# Redesigning a minibinder against a Listeria beta-propeller

The target was the YqgU-like 6-bladed beta-propeller domain-containing protein of Listeria fleischmannii.

Target sequence: MIQAKKGKSTVFIKYNIFSGKEKSILTMNSLISDVQLSPDSTQFLVYAIQNDDKVNLSVYQSSDGSMVMSKDMEPMSANFYWNPESVNKIMMIIFDQNFAYSAHLIDTETNELKKISTTSPFVSWYSDNLYVVNHKDLQNELGNLYLEDSRDQEPESLIVANILQFAVSHNVLLTTERSANSKEVTYDFRTIGFQTIYKYQMPREYDELGTFIPYFDVNFTDKIFLTFEPYESKR

Starting binder sequence: EPEKLPVRAITEDGEEVEGNLAEVNNQYVLMLYYKDLPIPKVAPQPSLRELIRKQRVKELEITRPDGSIQRVEL

A model of the two together, with the target as the first chain:
């Protein structure tokens, strides 16, 4: 899906990269604060300014632009995290002007918000109900990753300690870590119980801080794990 | 409540933008108040250098509580 601006309006276009055909599916005149495609690409959200007193969160079908939900809210800074396994589930993190935050689960089928408690406003969904949070030590910039459950106020569980960076995709957790020989950064891919399924090292001169996040994907049915390294000769 | 610090940012496009910086859960959060957007953008990052890179800011001027000025550049 491609967002294009024409004059004072925004046009959302479905574009087939193989055929080159495009189809306009939605046109808006609102000032857009955020746009996100769902992980399965079947829906997209728009966070837009209605007026000085209201913002609107709306969700649309990618296929034809039909509305799934719409909700007017107070004008607050918000981040949205779409659940990778449930297209109708979105976590919304709202900051006020004093940097206090609140976390909410949005059910786009019922148009309901439920306030939840998280230990951090910076979350990454891992699965349908579980998300990962990172607690960084600013003095050494190493992080500790914890797993939390969105359904209840259960205790968080430490899953990986002393990481540089992380990413989550398709129930695979990537962490980057400083290798023992200090000349390399370790890329560690984990699933099921957060045990390593694949890892490799990269010379520090290519990514000294471990900030490069490669594409990766998993097919659990065929037991295939796919990733791309910057230099394929280093696999 | 997190302590917020006034900032002045110069974006990669040369725009001068006012905002606030805070430390939340051991991460830096930057709110920039763009003239064309009535709600501030929020960009949480683990370090000030990553923060200004992600916000497409080339210079960030932070006013500390004692009145001193801290500058961060890429």
């Amino acid at each position: 899906m491609i967002q294009a601006k024409k004059g004072k309006s925004t046009v959302f276009i479905k574009y087939n990269i193989f055929s080159g055909k495009e189809k306009s599916i939605l046109t808006m005149n609102s000032l857009i604060s955020d746009v996100q495609l769902s992980p399965d690409s079947t829906q997209f959200l728009v966070y837009a300014i209605q007026n000085d007193d209201k913002v609107n969160l709306s969700v649309y079908q990618s296929s034809d632009g039909s509305m799934v939900m719409s909700k007017d809210m107070e004008p607050m800074s918000a981040n949205f995290y779409w659940n990778p396994e449930s297209v109708n589930k979105i976590m919304m993190i709202i900051f006020d002007q004093n940097f206090a935050y609140s976390a909410h689960l949005i059910d786009t089928e019922t148009n309901e918000l439920k306030k939840i408690s998280t230990t951090s406003p910076f979350v990454s969904w891992y699965s349908d109900n579980l998300y990962v949070v990172n607690h960084k030590d600013l003095q050494n910039e190493l992080g500790n990753l914890y797993l939390e459950d969105s359904r209840d106020q259960e205790p968080e569980s430490l899953i990986v300690a002393n990481i540089l960076q992380f990413a989550v995709s398709h129930n695979v957790l990537l962490t980057t870590e400083r290798s023992a020989n200090s000349k390399e950064v370790t890329y560690d891919f984990r699933t099921i119980g957060f045990q390593t399924i694949y890892k490799y090292q990269m010379p520090r001169e290519y990514d000294e801080l471990g900030t490069f996040i490669p594409y990766f994907d998993v097919n659990f049915t065929d037991k295939i794990f796919l990733t791309f390294e910057p230099y394929e000769s280093k696999r | 409540e997190p302590e917020k610090l006034p900032v002045r940012a110069i974006t990669e496009d040369g725009e001068e933008v006012e905002g606030n910086l805070a430390e939340v859960n051991n991460q830096y959060v930057l709110m920039l108040y763009y003239k064309d957007l009535p709600i501030p953008k929020v960009a949480p990052q683990p370090s000030l250098r990553e923060l200004i890179r992600k916000q497409r800011v080339k210079e960030l001027e932070i006013t500390r509580p004692d009145g001193s000025i801290q500058r961060v550049e890429l």

All structures and outcomes here were computed, and none was confirmed by experiment.

## Round 1: Ser47 to Gln

The binder's Ser47, in a loop, had no stable contact with the target. After its replacement with Gln, predicted binding was about the same, and the starting design remained the baseline. The longer side chain hydrogen-bonded to target Tyr81, perhaps gaining no more than it gave up in bonds to water.

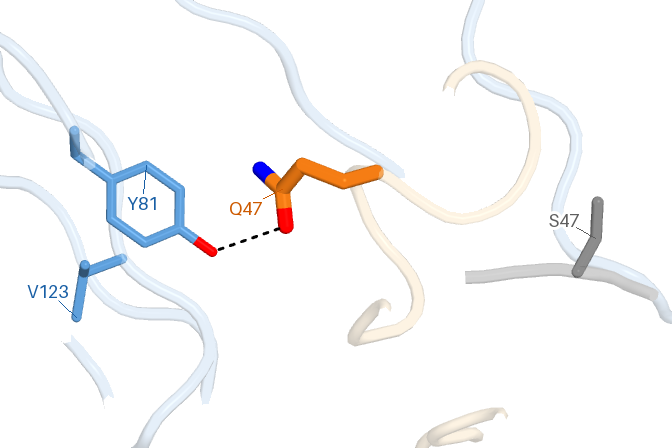
Ser47 to Gln near target Tyr81 and Val123, with the old binder overlaid on the new pose, the old side chain gray, the new orange and target residues blue. Here and below, any dashes link polar atoms that lie close in one sampled model; the text goes by what most predictions agree on, which may be fewer bonds.

## Round 2: Leu37 to Gln, Pro46 to Asp

In the binder's loops, Leu37 lay against target Leu31, Ser33 and Ile49, while Pro46 grazed target Gln165. The mutant's predicted binding was enhanced, and it became the baseline. Gln37 only brushed target Leu31, but Asp46 formed a salt bridge with target Lys136. Charge pairing may have outweighed the lost packing, though neither replacement was tested alone.

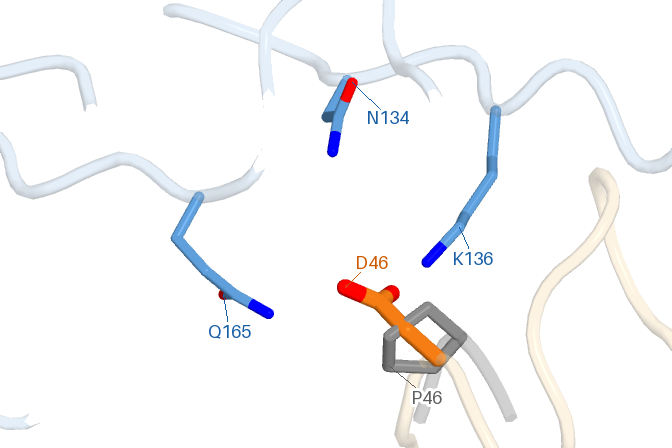
Pro46 to Asp beside target Asn134, Lys136 and Gln165.

## Round 3: Gln45 to Gly

Gln45, in binder strand 4, had no lasting partner on the target. Replacing it with Gly enhanced predicted affinity, and the change was carried forward. Gly45 only grazed target Phe122; elsewhere, binder Val24 reached target Tyr101 and binder Asp46 lost its salt bridge. Glycine's backbone freedom may have let neighboring residues settle better.

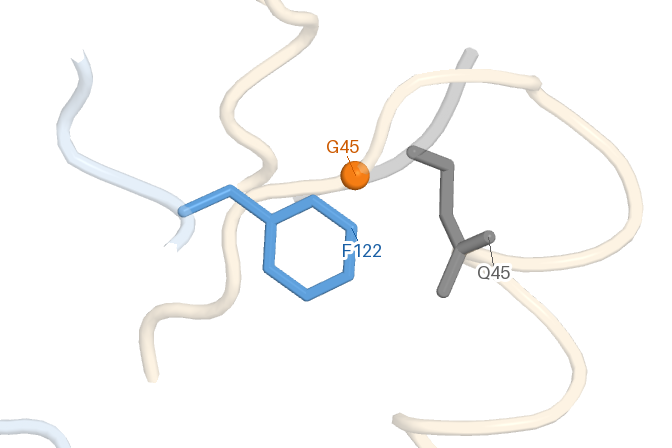
Gln45 to Gly beside target Phe122.

## Round 4: Pro40 to Asn, Arg49 to Phe

The binder's loop residue Pro40 hydrogen-bonded through its backbone to target Ser77, while its helical Arg49 paired with target Asp207 and touched Leu209. After both replacements, the binder was predicted to bind far more loosely, so the baseline stood. Asn40 kept the backbone bond, but Phe49 found no steady partner. Losing proline's rigidity may have mattered, although the two effects were not separated.

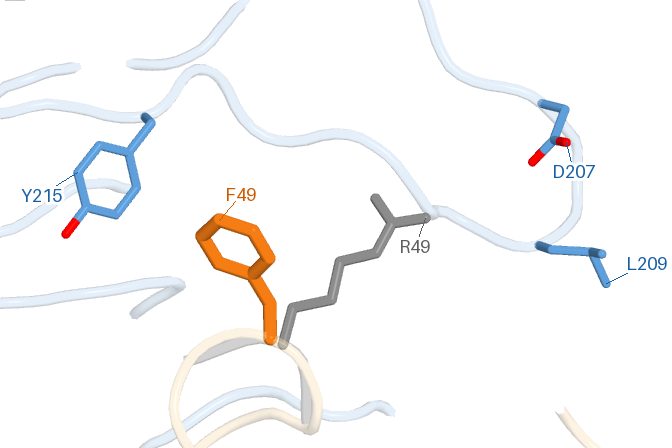
Arg49 to Phe near target Asp207, Leu209 and Tyr215.

## Round 5: Gly45 to Ser, Lys54 to Arg

Binder Gly45 and the helix residue Lys54 each brushed target Phe122. The mutant's computed binding was greatly diminished, and it was dropped. Neither new residue held a contact, and binder Gln27 and Pro44 left target Pro121. Restoring a side chain at position 45 may have disturbed the strand, though Arg54 could have contributed.

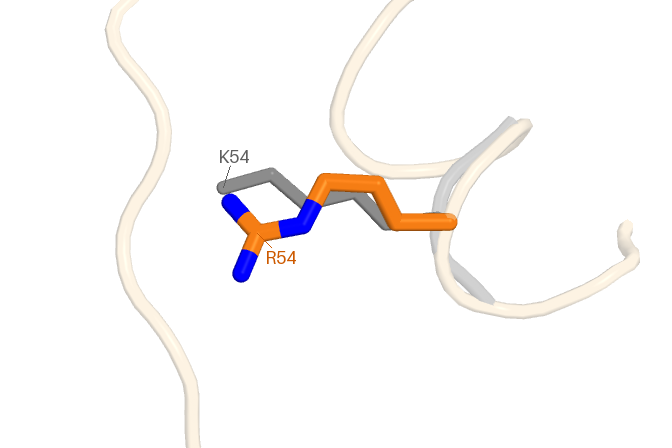
Lys54 to Arg, with the old binder overlaid on the new pose and no target residue close enough to draw.

## Round 6: Pro38 to Tyr, Arg53 to His

Pro38, in a binder loop, rested on target Leu31 and Ile49; Arg53, in the binder's helix, had no stable contact. The replacements reduced predicted affinity and were discarded. Tyr38 kept target Ile49 but traded Leu31 for Asn51 and Asp52, while His53 stayed unengaged. Compact, rigid proline may have suited this nonpolar patch better.

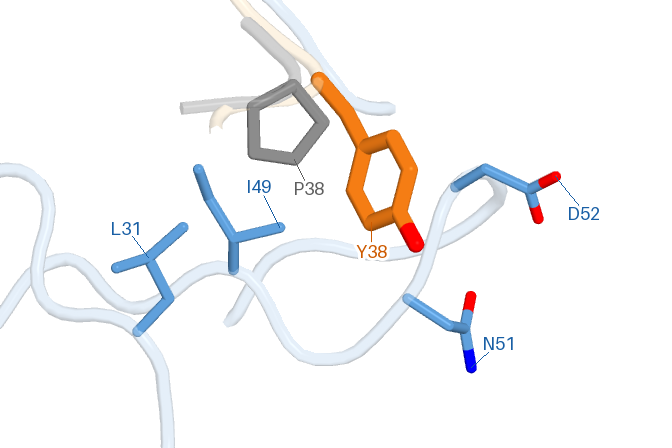
Pro38 to Tyr among target Leu31, Ile49, Asn51 and Asp52.

## Round 7: Pro38 to Ala, Gly45 to Leu

In the baseline, Pro38 still met target Leu31 and Ile49, and Gly45 skimmed target Phe122. After these replacements, the binder was expected to bind more loosely and was set aside. Its pose shifted, Ala38 retained only target Ile49, and Leu45 had no steady contact. Both replacements altered backbone preferences, so either could have been responsible.

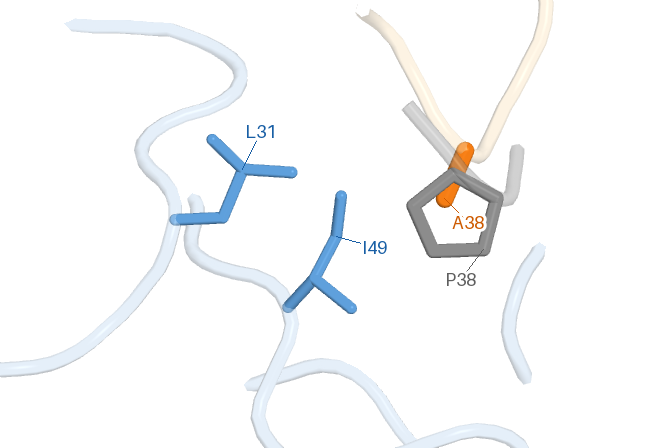
Pro38 to Ala beside target Leu31 and Ile49.

## Round 8: Lys4 to Arg, Val29 to Phe

Lys4, in binder strand 1, hydrogen-bonded to target Gln97 and Asn98 and touched Phe99. Val29, in strand 3, sat against target Phe95 and Phe99. The mutant's modelled binding was diminished, leaving the baseline unchanged. Arg4 kept the same partners, while Phe29 added target Pro121 and Phe122. However, binder Asn20, Glu23 and Val24 lost contacts, suggesting that the ring displaced the neighboring strand.

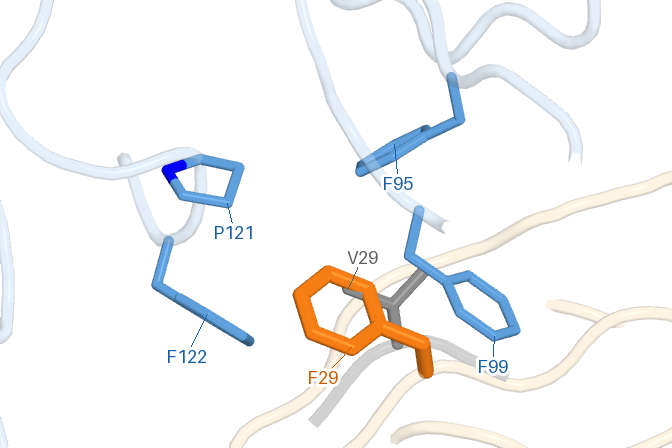
Val29 to Phe among target Phe95, Phe99, Pro121 and Phe122.

## Round 9: Asn26 to Gly, Pro40 to Phe

In the binder's loops, Asn26 hydrogen-bonded to the backbone of target Lys136, and Pro40 bonded to target Ser77. The replacements lowered predicted affinity and were not kept. Gly26 lost its bond, while Phe40 added packing on target Ser77, Phe95, Asp96 and Gln97 in a shifted pose. The extra surface apparently could not offset losing an anchor, loop rigidity, or both.

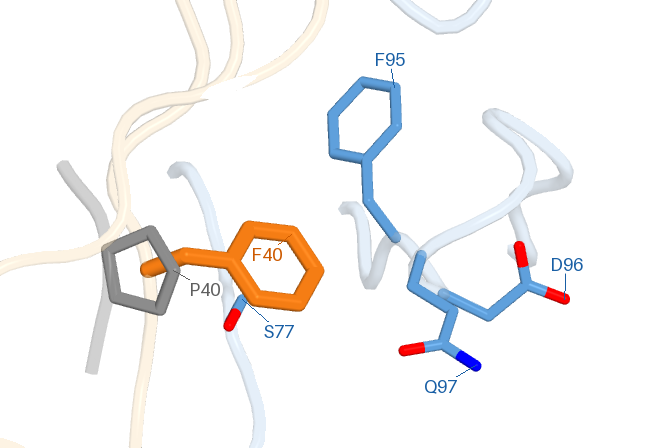
Pro40 to Phe beside target Ser77, Phe95, Asp96 and Gln97.

## Round 10: Pro44 to Phe

Pro44, in binder strand 4, nestled against target Pro121 and Phe122. With Phe there, the binder was predicted to bind much more loosely, and the baseline held. The ring kept target Phe122 but exchanged Pro121 for Tyr81, and binder Val24 and Asn25 lost target Tyr101. The site probably could not take a large ring without disturbing its surroundings.

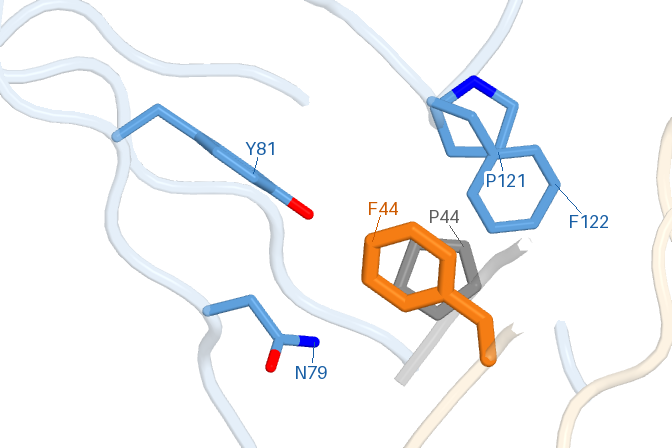
Pro44 to Phe among target Asn79, Tyr81, Pro121 and Phe122.

## Round 11: Ser47 to Val, Glu50 to Asp

Binder Ser47 lightly touched target Leu209, and Glu50, in the binder's helix, grazed target Phe122. The mutant's computed binding was sharply diminished, and it was discarded. Val47 brushed target Lys136 and Asp50 hydrogen-bonded to target Gln165, but contacts with target Tyr101 and Pro121 were lost elsewhere. Those losses may have outweighed the new bond.

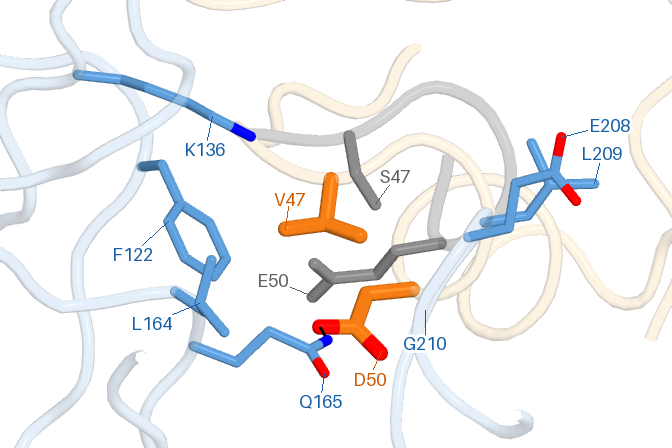
Ser47 to Val and Glu50 to Asp near target Phe122, Lys136, Gln165 and Leu209.

## Round 12: Val42 to Asp, Asp46 to Val

Val42, in binder strand 4, lay on target Ser77, Ala78 and Phe95, with a backbone bond to Asn79. Binder Asp46 hydrogen-bonded to target Asn134 and Lys136. The replacements greatly reduced predicted affinity and were dropped. The binder could not be placed reliably, so its contacts were unknown. Burying a charge at position 42 and removing a polar partner at 46 were both plausible causes.

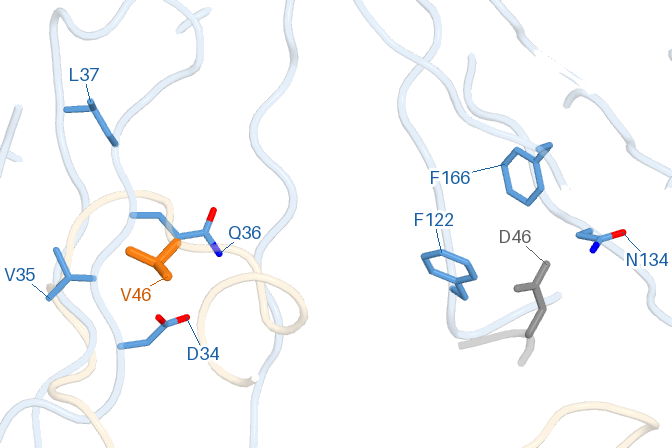
Asp46 to Val, overlaid on the earlier pose, near target Phe122, Asn134 and Phe166.

## Round 13: Arg49 to Tyr

Binder Arg49 formed a salt bridge with target Asp207 and leaned on Leu209. After its replacement with Tyr, the binder was expected to bind about as before, and the baseline stayed. Tyr49 made no lasting contact, suggesting that the salt bridge was dispensable. That pointed toward Asn40 as the trouble in round 4, without proving it.

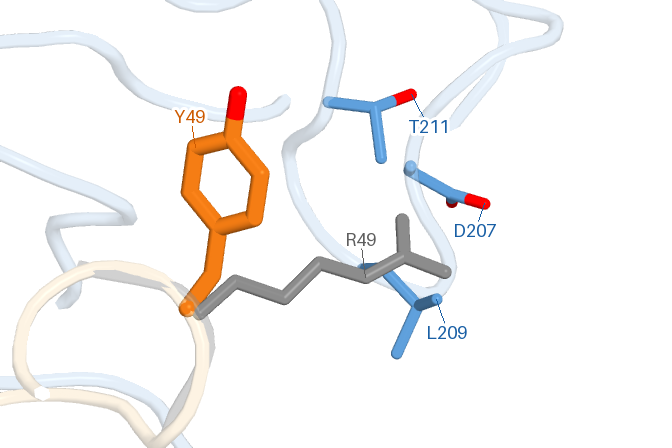
Arg49 to Tyr near target Asp207, Leu209 and Thr211.

## Round 14: Asn26 to Val

Binder Asn26 lay against target Lys136 and bonded to its backbone. The Val mutant's predicted binding was greatly diminished, so Asn was retained. No dependable pose emerged to explain this. Valine's branched side chain cannot hydrogen-bond and may also have strained the loop.

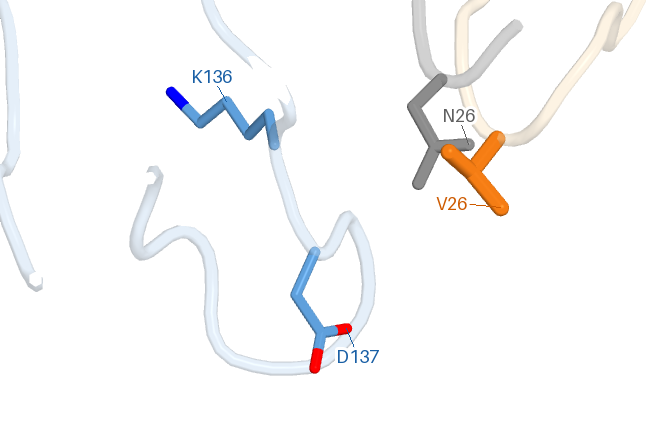
Asn26 to Val, overlaid on the earlier pose, beside target Lys136 and Asp137.

## Round 15: Tyr28 to Arg, Ala43 to Ser

Tyr28, in binder strand 3, rested on target Leu138, while Ala43, in strand 4, grazed target Asn79. The replacements enhanced predicted affinity and entered the baseline. Arg28 kept target Leu138, reached Glu208 and formed a salt bridge with Glu141, despite the nearby positive charge of target Lys136. Ser43 still only grazed its partner. The charge pairing seemed the likelier cause, but it was not isolated.

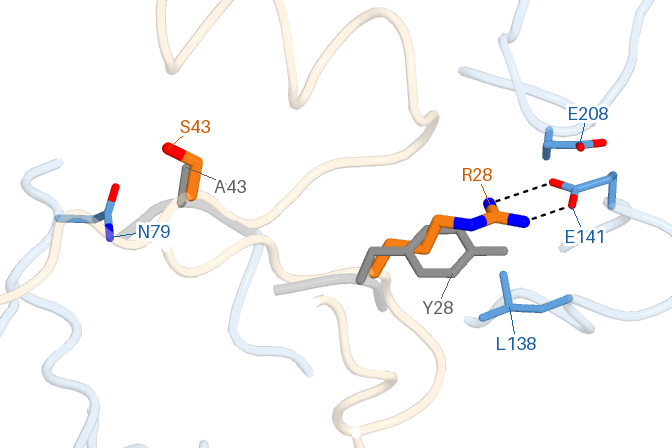
Tyr28 to Arg and Ala43 to Ser with target Asn79, Leu138, Glu141 and Glu208.

## Round 16: Pro44 to Tyr

Binder Pro44 still sat against target Pro121 and Phe122. After its replacement with Tyr, the binder was predicted to bind far more loosely, and Pro was kept. Tyr44 hydrogen-bonded to target Tyr81 and touched Phe95 and Phe122, but the pose shifted and binder Val24 lost packing. As with Phe, bulk probably disrupted the fit.

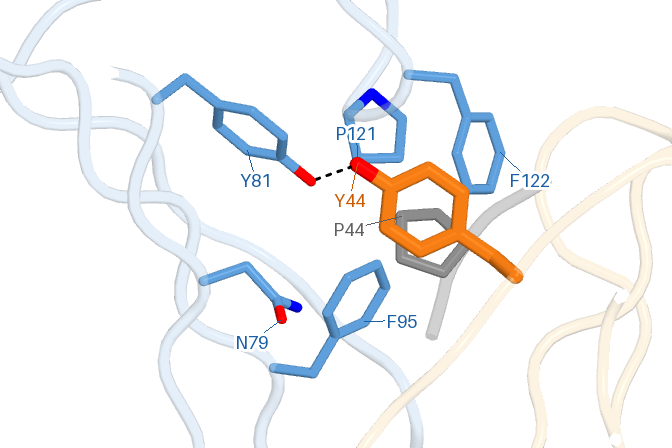
Pro44 to Tyr among target Asn79, Tyr81, Phe95, Pro121 and Phe122.

## Round 17: Val24 to Ile

Val24, in binder strand 2, fitted among target Phe99, Tyr101 and Pro121. The Ile mutant's modelled binding was greatly diminished, and the baseline stood. Ile24 kept target Phe99 and Pro121, but both it and binder Asn25 lost target Tyr101. Even one extra carbon seemed too much for this space.

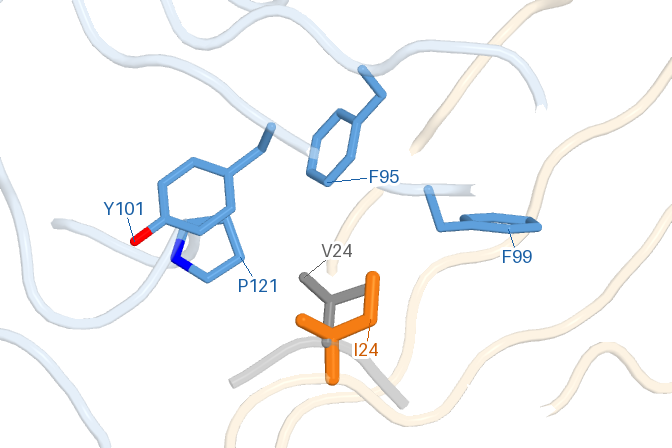
Val24 to Ile among target Phe95, Phe99, Tyr101 and Pro121.

## The final design and what the target favored

The best design came from round 15 and was predicted to bind far better than the start. It carried Tyr28 to Arg, Leu37 to Gln, Ala43 to Ser, Gln45 to Gly and Pro46 to Asp.

Final sequence: EPEKLPVRAITEDGEEVEGNLAEVNNQRVLMLYYKDQPIPKVSPGDSLRELIRKQRVKELEITRPDGSIQRVEL

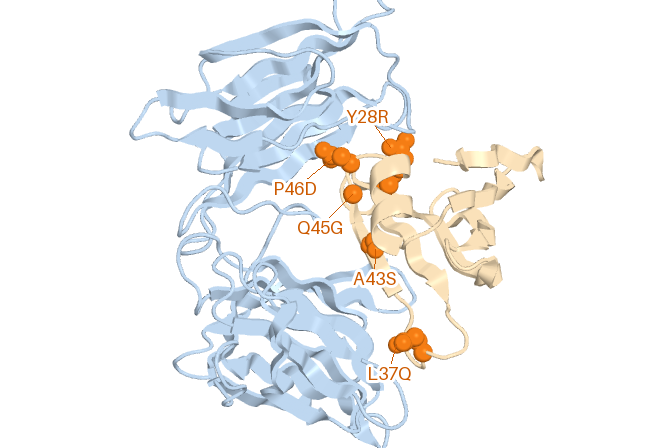
The final complex, with the target pale blue, the binder pale orange and side chains that differ from the start as orange spheres.

The predictions favored compact nonpolar residues, binder Val24, Val29, Val42 and Pro44, against the target surface formed by Phe95, Phe99, Tyr101, Pro121 and Phe122. They also favored Gly at binder position 45 and, on evidence from paired replacements only, Pro at 38 and 40.

Around that core, the preferred design used polar side chains: binder Asn25 bonded to target Tyr101, Asn26 to the backbone of target Lys136, Asp46 to target Asn134, and Arg28 to target Glu141. Binder positions 47 and 49 were more forgiving, accepting Gln and Tyr respectively.

The predictions argued against enlarging binder positions 24 and 44 or placing Val at 26 and, less certainly, against bulk at 29 or charge at 42. Overall, they favored preserving the close fit of the core over adding contacts that disturbed it.